The target is a low-complexity protein from Rhodospirillales, possibly a single domain of it.

Target sequence: MMPIQKLDHILKGHAKWLKGDRDGVRAILDHADLSGADLRERDLRSISLREADLSQADLRGANLTDCNLSGADLRGANLDRAVLQQADISHADLRGAFLEGADLDGADIWRSNLFSAVISPAKLHRVLGCVDPKTH

Starting binder sequence: SLEKVLDKFGVSDEDKQLIISILNVGVKKYGSSKDDKRQILRQVLPVVLGKQLTVEQIEKIVSEV

This is the structural model for those sequences.
Amino acid sequence: MMPIQKLDHILKGHAKWLKGDRDGVRAILDHADLSGADLRERDLRSISLREADLSQADLRGANLTDCNLSGADLRGANLDRAVLQQADISHADLRGAFLEGADLDGADIWRSNLFSAVISPAKLHRVLGCVDPKTH
Amino acid sequence: SLEKVLDKFGVSDEDKQLIISILNVGVKKYGSSKDDKRQILRQVLPVVLGKQLTVEQIEKIVSEV
């Protein structure tokens, strides 16, 4: 897993970027090893995590609005209370992930693997029934 | 048909209607090709039936649709 001090440094730059500070740098963590990472309550809006390893990560309460998680490994990740509005979670591995408490409004879960995921049929119905964005 | 395949695996009428309802919504969003329906079912069937059927049984249903 990426050292916690390195991750914290990257996320501080990302927070500045979200505010529009000149010193801000958008976090691009594509392919990063974040397995088991503690990301609770973090502001991760618009972050890129394409094909990242987030297996067993704790994402409770994280703000992942507009993030790119396409192809990410989210096996066993805890997404309770996470905000994933408009997130790209297409092709992600969600086996065993905790999704029932997540806000998935507008999220793209096309071709994700939901085996053993903790999600109700009613919630899945809602995610699939939401119209937009049409990027398939 | 999907209903006949689900009957082979002992799926209740309630679960069949739930699966069909979710499939219809998914088809509207992602497309109605045979491959599209199979991909939607790979997501729907584990959520509805994952506590009563194995991974192998669910993939067999998908292959027979």
């Amino acid at each position: 897993m990426m050292p916690i001090q390195k991750l914290d440094h990257i996320l501080k730059g990302h927070a500045k970027w979200l505010k529009g500070d000149r010193d801000g740098v958008r976090a691009i963590l594509d392919h990063a090893d974040l397995s088991g990472a503690d990301l609770r309550e973090r502001d991760l809006r618009s972050i890129s995590l394409r094909e990242a390893d987030l297996s067993q990560a704790d994402l409770r309460g994280a703000n992942l609005t507009d993030c790119n998680l396409s192809g990410a490994d989210l096996r066993g990740a805890n997404l309770d209370r996470a905000v994933l509005q408009q997130a790209d979670i297409s092709h992600a591995d969600l086996r065993g992930a905790f999704l029932e408490g997540a806000d998935l409004d507008g999220a793209d879960i096309w071709r994700s693997n939901l085996f053993s995921a903790v999600i109700s049929p009613a919630k899945l119905h809602r995610v699939l029934g939401c119209v937009d964005p049409k990027t398939h | 048909s999907l209903e006949k395949v689900l009957d082979k695996f002992g799926v209740s009428d309630e679960d069949k209607q739930l699966i069909i309802s979710i499939l219809n919504v998914g088809v509207k969003k992602y497309g109605s090709s045979k491959d599209d329906k199979r991909q939607i079912l790979r997501q729907v069937l584990p959520v509805v039936l994952g506590k009563q059927l194995t991974v192998e049984q669910i993939e067999k249903i998908v292959s027979e649709v």

All structures and binding outcomes here were predicted by computation, and none was measured in an experiment.

## Mutant 1

The starting design served as the first reference, the best design so far, and received p.Tyr30Gly/p.Val55Ile/p.Ile58Val. Binder Tyr30, in helix 2, lay against target Trp110, Leu128 and His136, while Val55 and Ile58, in helix 4, touched target Phe115.

The mutant ranked worse and had no reliable bound model. Glycine removes the aromatic ring and tends to destabilize helices, a plausible cause, although the other mutations may have contributed.

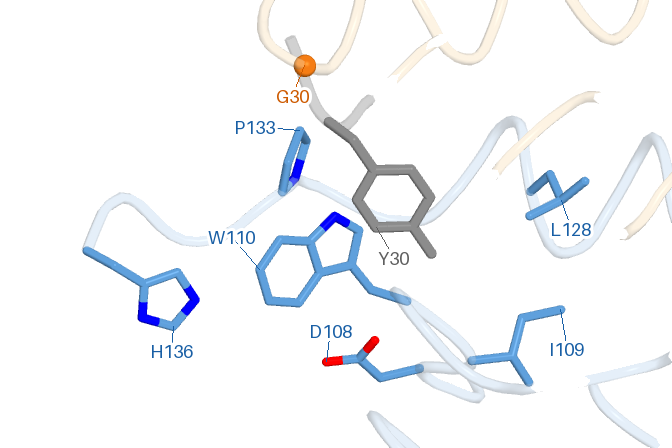
Binder p.Tyr30Gly near target Trp110, Leu128 and His136, with the old side chain in gray, the new in orange and target residues in blue. The close-ups each come from a single predicted structure, whose polar contacts are dashed; the description keeps to bonds found in a majority of the models.

## Mutant 2

In p.Ile22Val/p.Pro46Ile/p.Val47Ala, the first mutation replaced a contact with target Pro121 and His125. In helix 3, binder Pro46 had rested on target Phe115, and Val47 among target Leu114, Ile119, Pro121 and Leu124.

Predicted affinity fell, and the binder could not be placed with confidence. Shortening the side chains at 22 and 47 may have left hydrophobic surface uncovered, but no mutation was isolated.

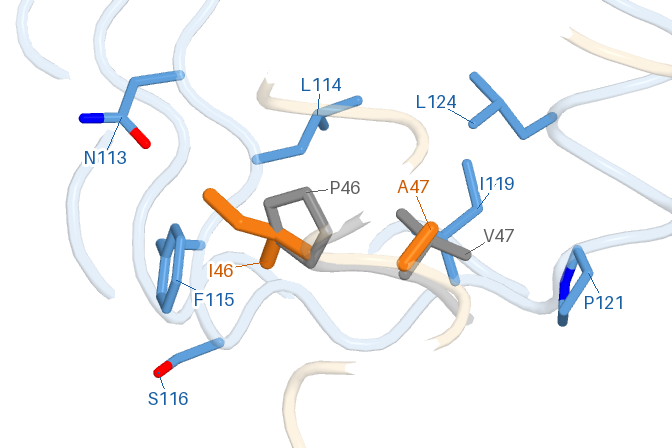
Binder p.Val47Ala/p.Pro46Ile, laid onto the earlier design's pose, near target Leu114, Phe115 and Ile119.

## Mutant 3

The single mutation p.Ile22Leu exchanged one isomer for another in helix 2, where the isoleucine touched target Pro121 and His125.

This mutant ranked far better and became the reference. Leu22 met target Leu124 and His125. Binder Lys29 also gained a hydrogen bond to the backbone of target Ala107, and binder Tyr30 to the backbone of Ile109 and Trp110. Leucine branches farther from the main chain and suits helices better, so it probably let helix 2 settle more closely.

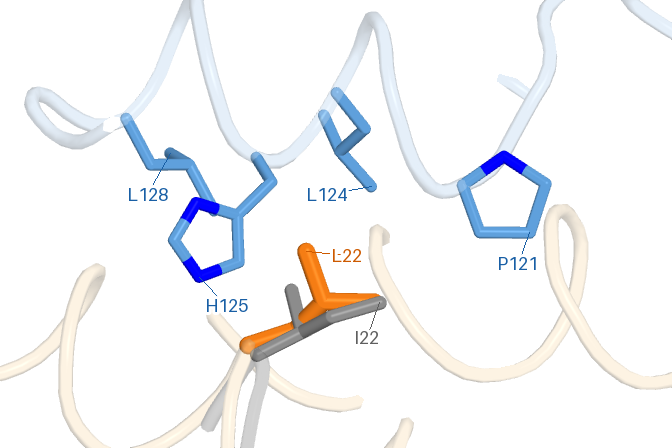
Binder p.Ile22Leu with target Pro121, Leu124, His125 and Leu128.

## Mutant 4

Next came p.Leu22Asn/p.Val47Leu. Binder Leu22 had contacted target Leu124 and His125, and Val47 had occupied the patch formed by target Leu114, Ile119, Pro121 and Leu124.

The mutant was expected to be a much weaker binder, with no dependable placement. Asparagine brings a polar amide to a largely nonpolar contact, and leucine may crowd a space that fits valine. Either could account for the result.

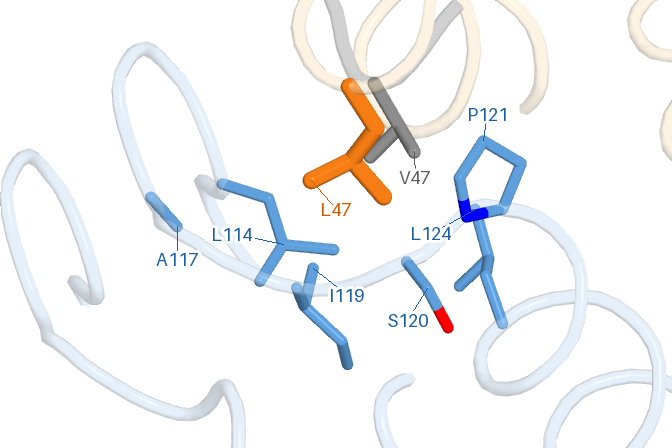
Binder p.Val47Leu with target Leu114, Ile119, Pro121 and Leu124.

## Mutant 5

The pair p.Lys29Tyr/p.Tyr30Glu altered neighbors in helix 2. Binder Lys29 hydrogen-bonded to the backbone of target Ala107 and Val127, and Tyr30 to target Asp108 and the backbone of Ile109 and Trp110. Both touched target Leu128, and the tyrosine ring also lay against Trp110.

The mutant scored far below the reference and gave no trustworthy complex. Tyrosine cannot reproduce lysine's charged, multidirectional hydrogen bonding, and glutamate would bring negative charge near target Asp108. Both changes may have hurt.

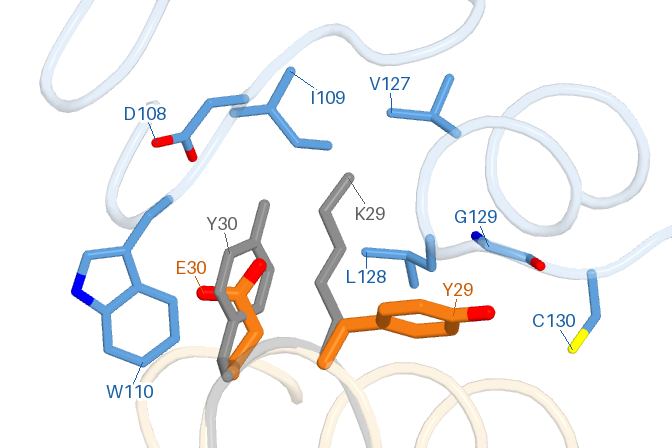
Binder p.Lys29Tyr/p.Tyr30Glu, laid onto the earlier design's pose, near target Asp108, Trp110 and Val127.

## Mutant 6

Two glutamates entered helix 2 through p.Asp13Glu/p.Ser21Glu. Binder Asp13 had no persistent target contact, whereas Ser21 hydrogen-bonded to target His125.

Predicted affinity rose, and both mutations were carried into the new reference. Glu21 kept the hydrogen bond and also laid its longer side chain against the histidine, while Glu13 made no lasting contact. The added packing is the likelier explanation, though glutamate's preference for helices could have helped at either position.

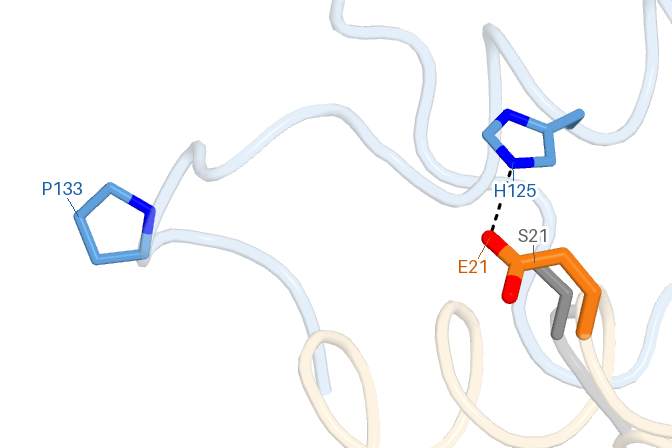
Binder p.Ser21Glu with target His125 and Pro133.

## Mutant 7

This mutant carried p.Gln43Ile/p.Pro46His/p.Thr54Ser. Binder Gln43, in helix 3, hydrogen-bonded to target Ser112 and the backbone of Ile109 and Ser112, and touched Leu114. Binder Pro46 met target Phe115, and the loop residue Thr54 had no stable partner.

It ranked far worse, and its position on the target was uncertain. Isoleucine cannot make glutamine's hydrogen bonds, which may have been costly in this combination, but the result did not identify a culprit.

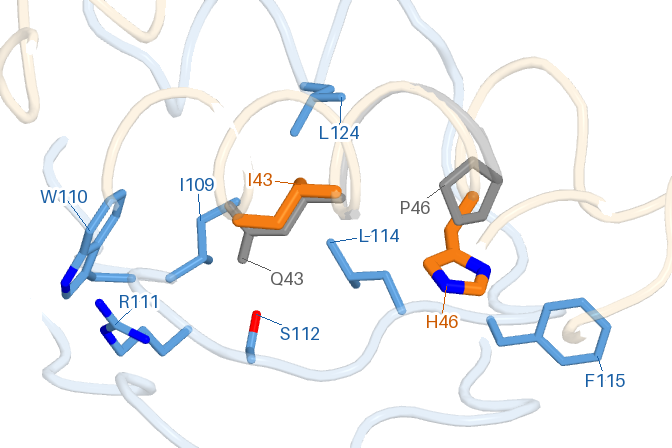
Binder p.Gln43Ile/p.Pro46His with target Ile109, Ser112, Leu114 and Phe115.

## Mutant 8

Here p.Thr54Ser was tested alone, removing a methyl group from a binder loop residue with no sustained target contact.

The mutant ranked about level with the reference, which was retained. Ser54 likewise stayed clear of the target. This suggested that the outcome of mutant 7 owed more to its helix 3 mutations.

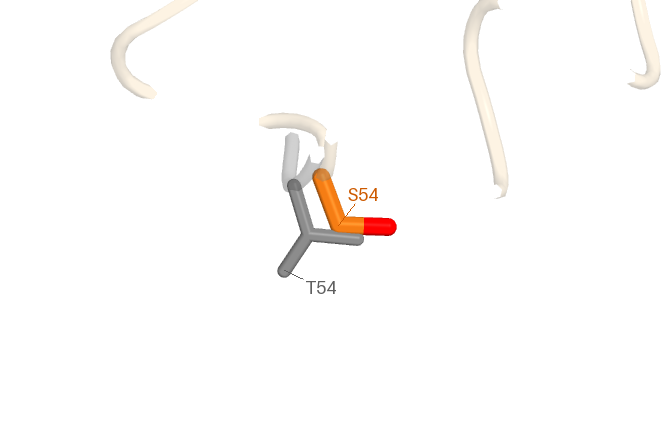
Binder p.Thr54Ser, with no target residue close enough to be drawn.

## Mutant 9

The mutations p.Gly26Ala/p.Val47Arg enlarged two residues. Binder Gly26, in helix 2, only grazed target Leu128, while Val47 sat among target Leu114, Ile119, Pro121 and Leu124.

Predicted affinity fell sharply, and no convincing bound arrangement emerged. A long, charged arginine probably fits that hydrophobic patch poorly, though the added methyl at 26 might also have obstructed the approach to Leu128.

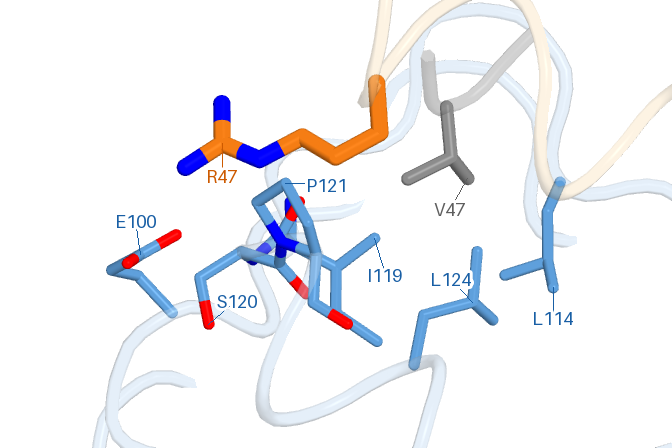
Binder p.Val47Arg with target Leu114, Ile119, Pro121 and Leu124.

## Mutant 10

With p.Lys29Glu/p.Asp36Leu, one charge was reversed and another removed. Binder Lys29 bonded to the backbone of target Ala107 and Val127 and touched Leu128. Binder Asp36, in helix 3, lay beside target Trp110.

The mutant scored far below the reference, without a credible docked structure. Backbone carbonyls need a hydrogen-bond donor, which lysine supplies and glutamate does not. That is a likely cause, although the effect of Leu36 was not separated.

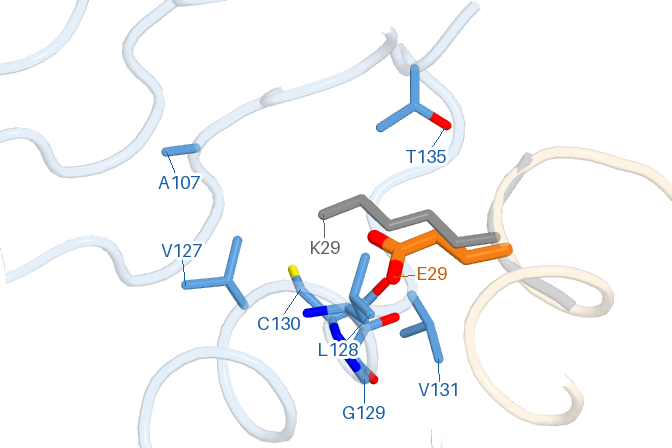
Binder p.Lys29Glu, laid onto the earlier design's pose, near target Ala107, Val127 and Cys130.

## Mutant 11

The helix 3 pair from mutant 7 returned in p.Gln43Ile/p.Pro46His/p.Val55Glu. Binder Gln43 had supplied hydrogen bonds to target Ile109 and Ser112, while Pro46 and Val55 had both touched target Phe115.

The modelled interface improved, and this mutant became the reference. Ile43 nestled against target Ile109 and Leu124. His46 contacted target Asn113, Leu114 and Phe115, hydrogen-bonding to the backbone of the latter two. Glu55 formed a salt bridge with target Arg95 and a hydrogen bond with Asn113 while still touching Phe115. Binder Ile40 also regained contact with target Trp110.

The contrast with mutant 7 suggested that Glu55 made the difference, perhaps by anchoring helix 4 beside the remodelled helix 3.

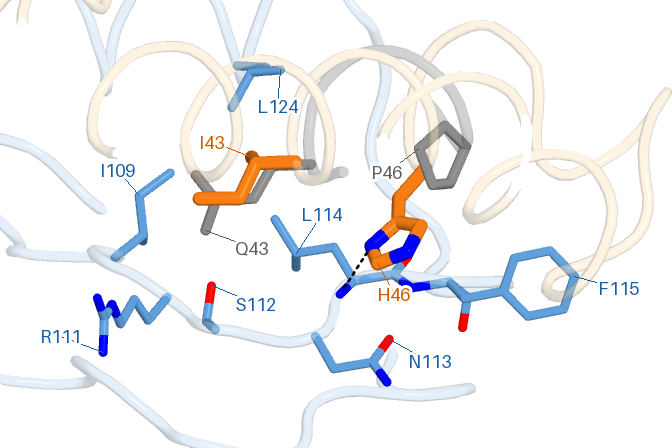
Binder p.Gln43Ile/p.Pro46His with target Ile109, Asn113, Leu114, Phe115 and Leu124.

## Mutant 12

Three positions changed in p.Leu18Ile/p.His46Tyr/p.Thr54Tyr. Binder Leu18, in helix 2, rested on target Pro121. His46 bonded to the backbone of target Leu114 and Phe115, and Thr54 only brushed Phe115.

The mutant ranked far worse, and its binding mode was unresolved. The larger tyrosine probably could not reproduce histidine's hydrogen-bond geometry, but altered branching at 18 or bulk at 54 may also have mattered.

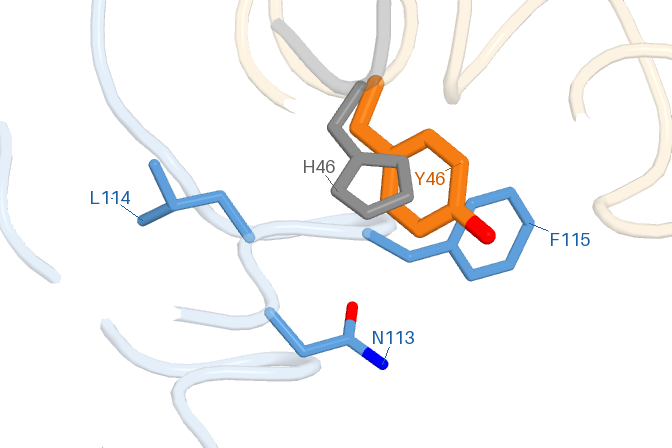
Binder p.His46Tyr with target Asn113, Leu114 and Phe115.

## Mutant 13

The set p.Leu22Glu/p.Tyr30Arg/p.Ile40Thr made three positions more polar. Binder Leu22 touched target Leu124, His125 and Leu128. Tyr30 combined hydrogen bonds to target Asp108, Ile109 and Trp110 with packing against Trp110 and Leu128, and Ile40, in helix 3, also met Trp110.

A much weaker binder was predicted, with no reliable placement. The mutations probably eroded the hydrophobic cover over the target's leucines and tryptophan, though their individual shares were unknown.

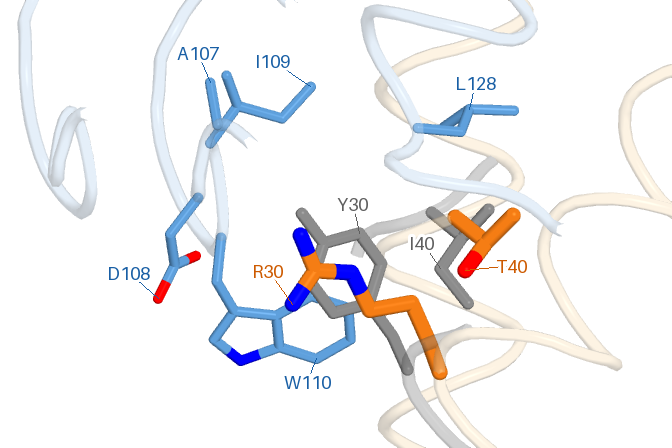
Binder p.Tyr30Arg/p.Ile40Thr with target Asp108, Trp110 and Leu128.

## Mutant 14

Both mutations in p.Leu23Phe/p.Lys29Arg preserved chemical class. Binder Leu23, in helix 2, had no regular target contact. Lys29 now bonded to the backbone of target Ala107, Val127 and Cys130, and touched Leu128.

Predicted affinity dropped steeply. Arg29 kept the Ala107, Val127 and Leu128 contacts but lacked the bond to Cys130, and binder Tyr30 lost its bond to the Trp110 backbone. Arginine's broad, flat tip may fit less well than lysine's compact one. Phe23 made no lasting target contact, but could have disturbed the binder's own packing.

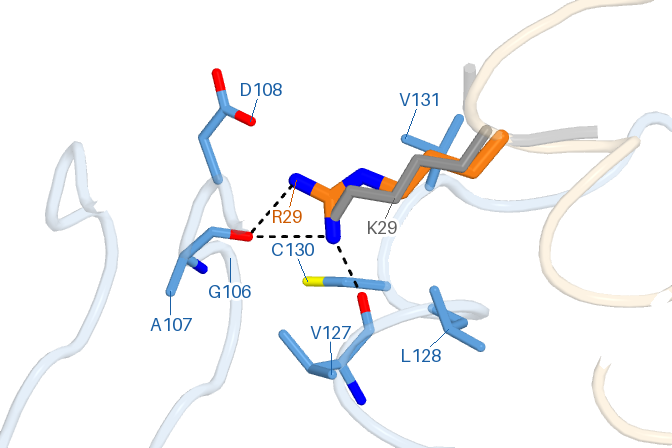
Binder p.Lys29Arg with target Ala107, Val127, Leu128 and Cys130.

## Mutant 15

The reversion p.Glu55Val restored the starting residue. Binder Glu55 had paired with target Arg95, hydrogen-bonded to Asn113 and touched Phe115.

The modelled interface deteriorated greatly, leaving no well-defined complex. This single mutation showed that the design containing Ile43 and His46 depended on Glu55, consistent with mutant 7. Valine can pack beside Phe115 but offers nothing to the polar partners, which probably explains the loss.

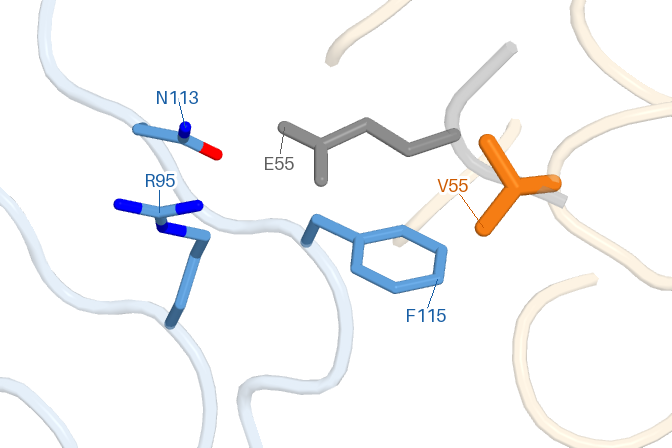
Binder p.Glu55Val with target Arg95, Asn113 and Phe115.

## Mutant 16

The mutation p.Leu18Phe placed an aromatic ring where the binder's leucine had contacted target Pro121.

The mutant scored far below the reference and could not be docked convincingly. Aromatic rings often stack well on proline, so hydrophobic character was evidently not enough here. The position probably needs leucine's shape, which would also fit the result with isoleucine in mutant 12.

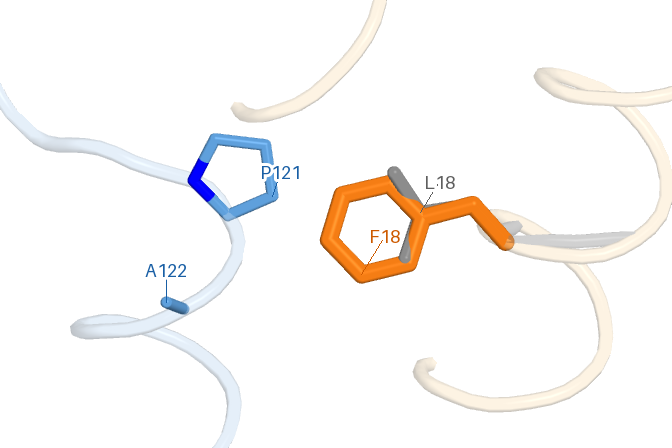
Binder p.Leu18Phe, laid onto the earlier design's pose, near target Pro121 and Ala122.

## Mutant 17

In the binder loop before helix 4, p.Leu53Tyr replaced a residue at the very edge of contact with target Phe115.

Predicted affinity was essentially unchanged, and the reference stood. Tyr53 was just as marginal a neighbor of Phe115, so the larger side chain apparently added neither useful packing nor a clash.

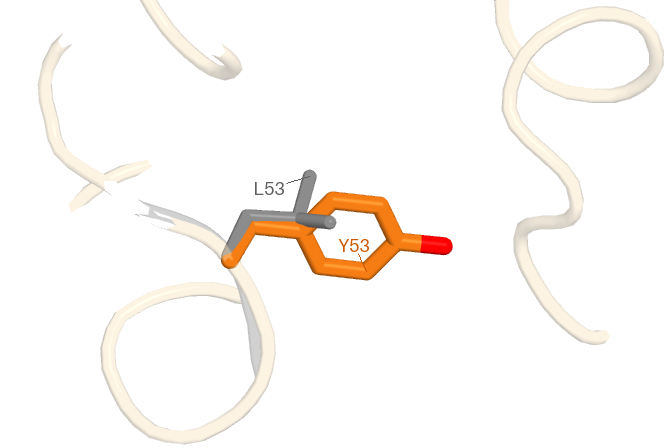
Binder p.Leu53Tyr, with no target residue near enough to be drawn.

## Mutant 18

The pair p.Val47Leu/p.Ile58Phe enlarged two hydrophobic residues. Binder Val47 contacted target Leu114, Ile119, Pro121 and Leu124, and Ile58 contacted target Phe115.

The mutant ranked far worse and yielded no dependable complex. As in mutant 4, leucine may have overfilled the valine site, although it was never tested alone and Phe58 could have caused crowding too.

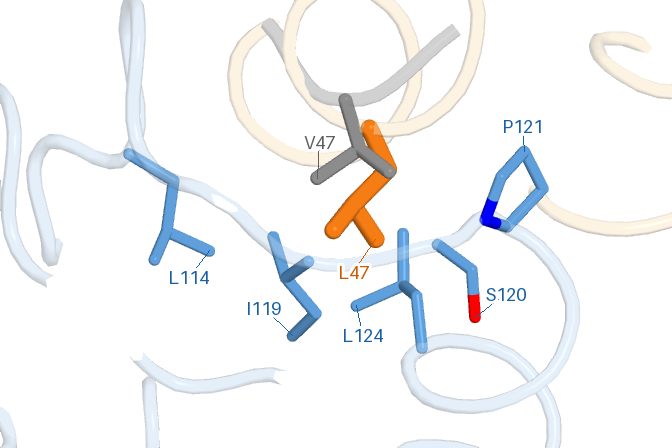
Binder p.Val47Leu, laid onto the earlier design's pose, near target Leu114, Ile119, Pro121 and Leu124.

## What the predictions favor

The best design was mutant 11, carrying p.Asp13Glu/p.Ser21Glu/p.Ile22Leu/p.Gln43Ile/p.Pro46His/p.Val55Glu relative to the start. It ranked far better than the starting design, and its interface was modelled with confidence.

Final binder sequence: SLEKVLDKFGVSEEDKQLIIELLNVGVKKYGSSKDDKRQILRIVLHVVLGKQLTEEQIEKIVSEV

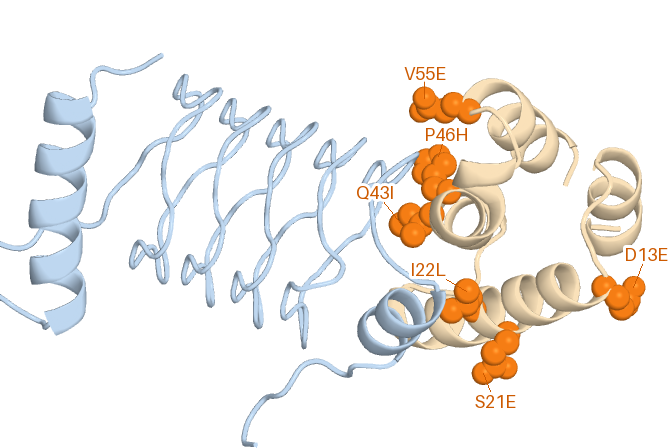
The whole final complex, with the target in pale blue, the binder in pale orange and side chains that differ from the start as orange spheres.

The predictions favored closely fitted aliphatic side chains against the target's helical surface from Pro121 to Leu128. On the binder, that meant leucines at 18 and 22 and valine at 47, with Val25, Ile43 and Val48 completing the cover. Leucine at 22 outperformed isoleucine, and every mutant that replaced Val47 ranked worse, though always with other mutations present.

Around this center, the models favored specific polar partners. Binder Lys29 and His46 hydrogen-bonded to the target's backbone, Tyr30 joined hydrogen bonding with aromatic packing at target Trp110, and Glu21 engaged target His125. Binder Asp35 and Glu55 paired with target Arg111 and Arg95, respectively. Ile43 and His46 were favored only together with Glu55.

The binder's loop positions 53 and 54 tolerated the single changes tried but offered no gain. The predictions argued against polar or charged residues at binder positions 22 and 47, extra bulk at 18 and 47, replacing Lys29 or Tyr30, and removing the acid at 55 while keeping Ile43 and His46.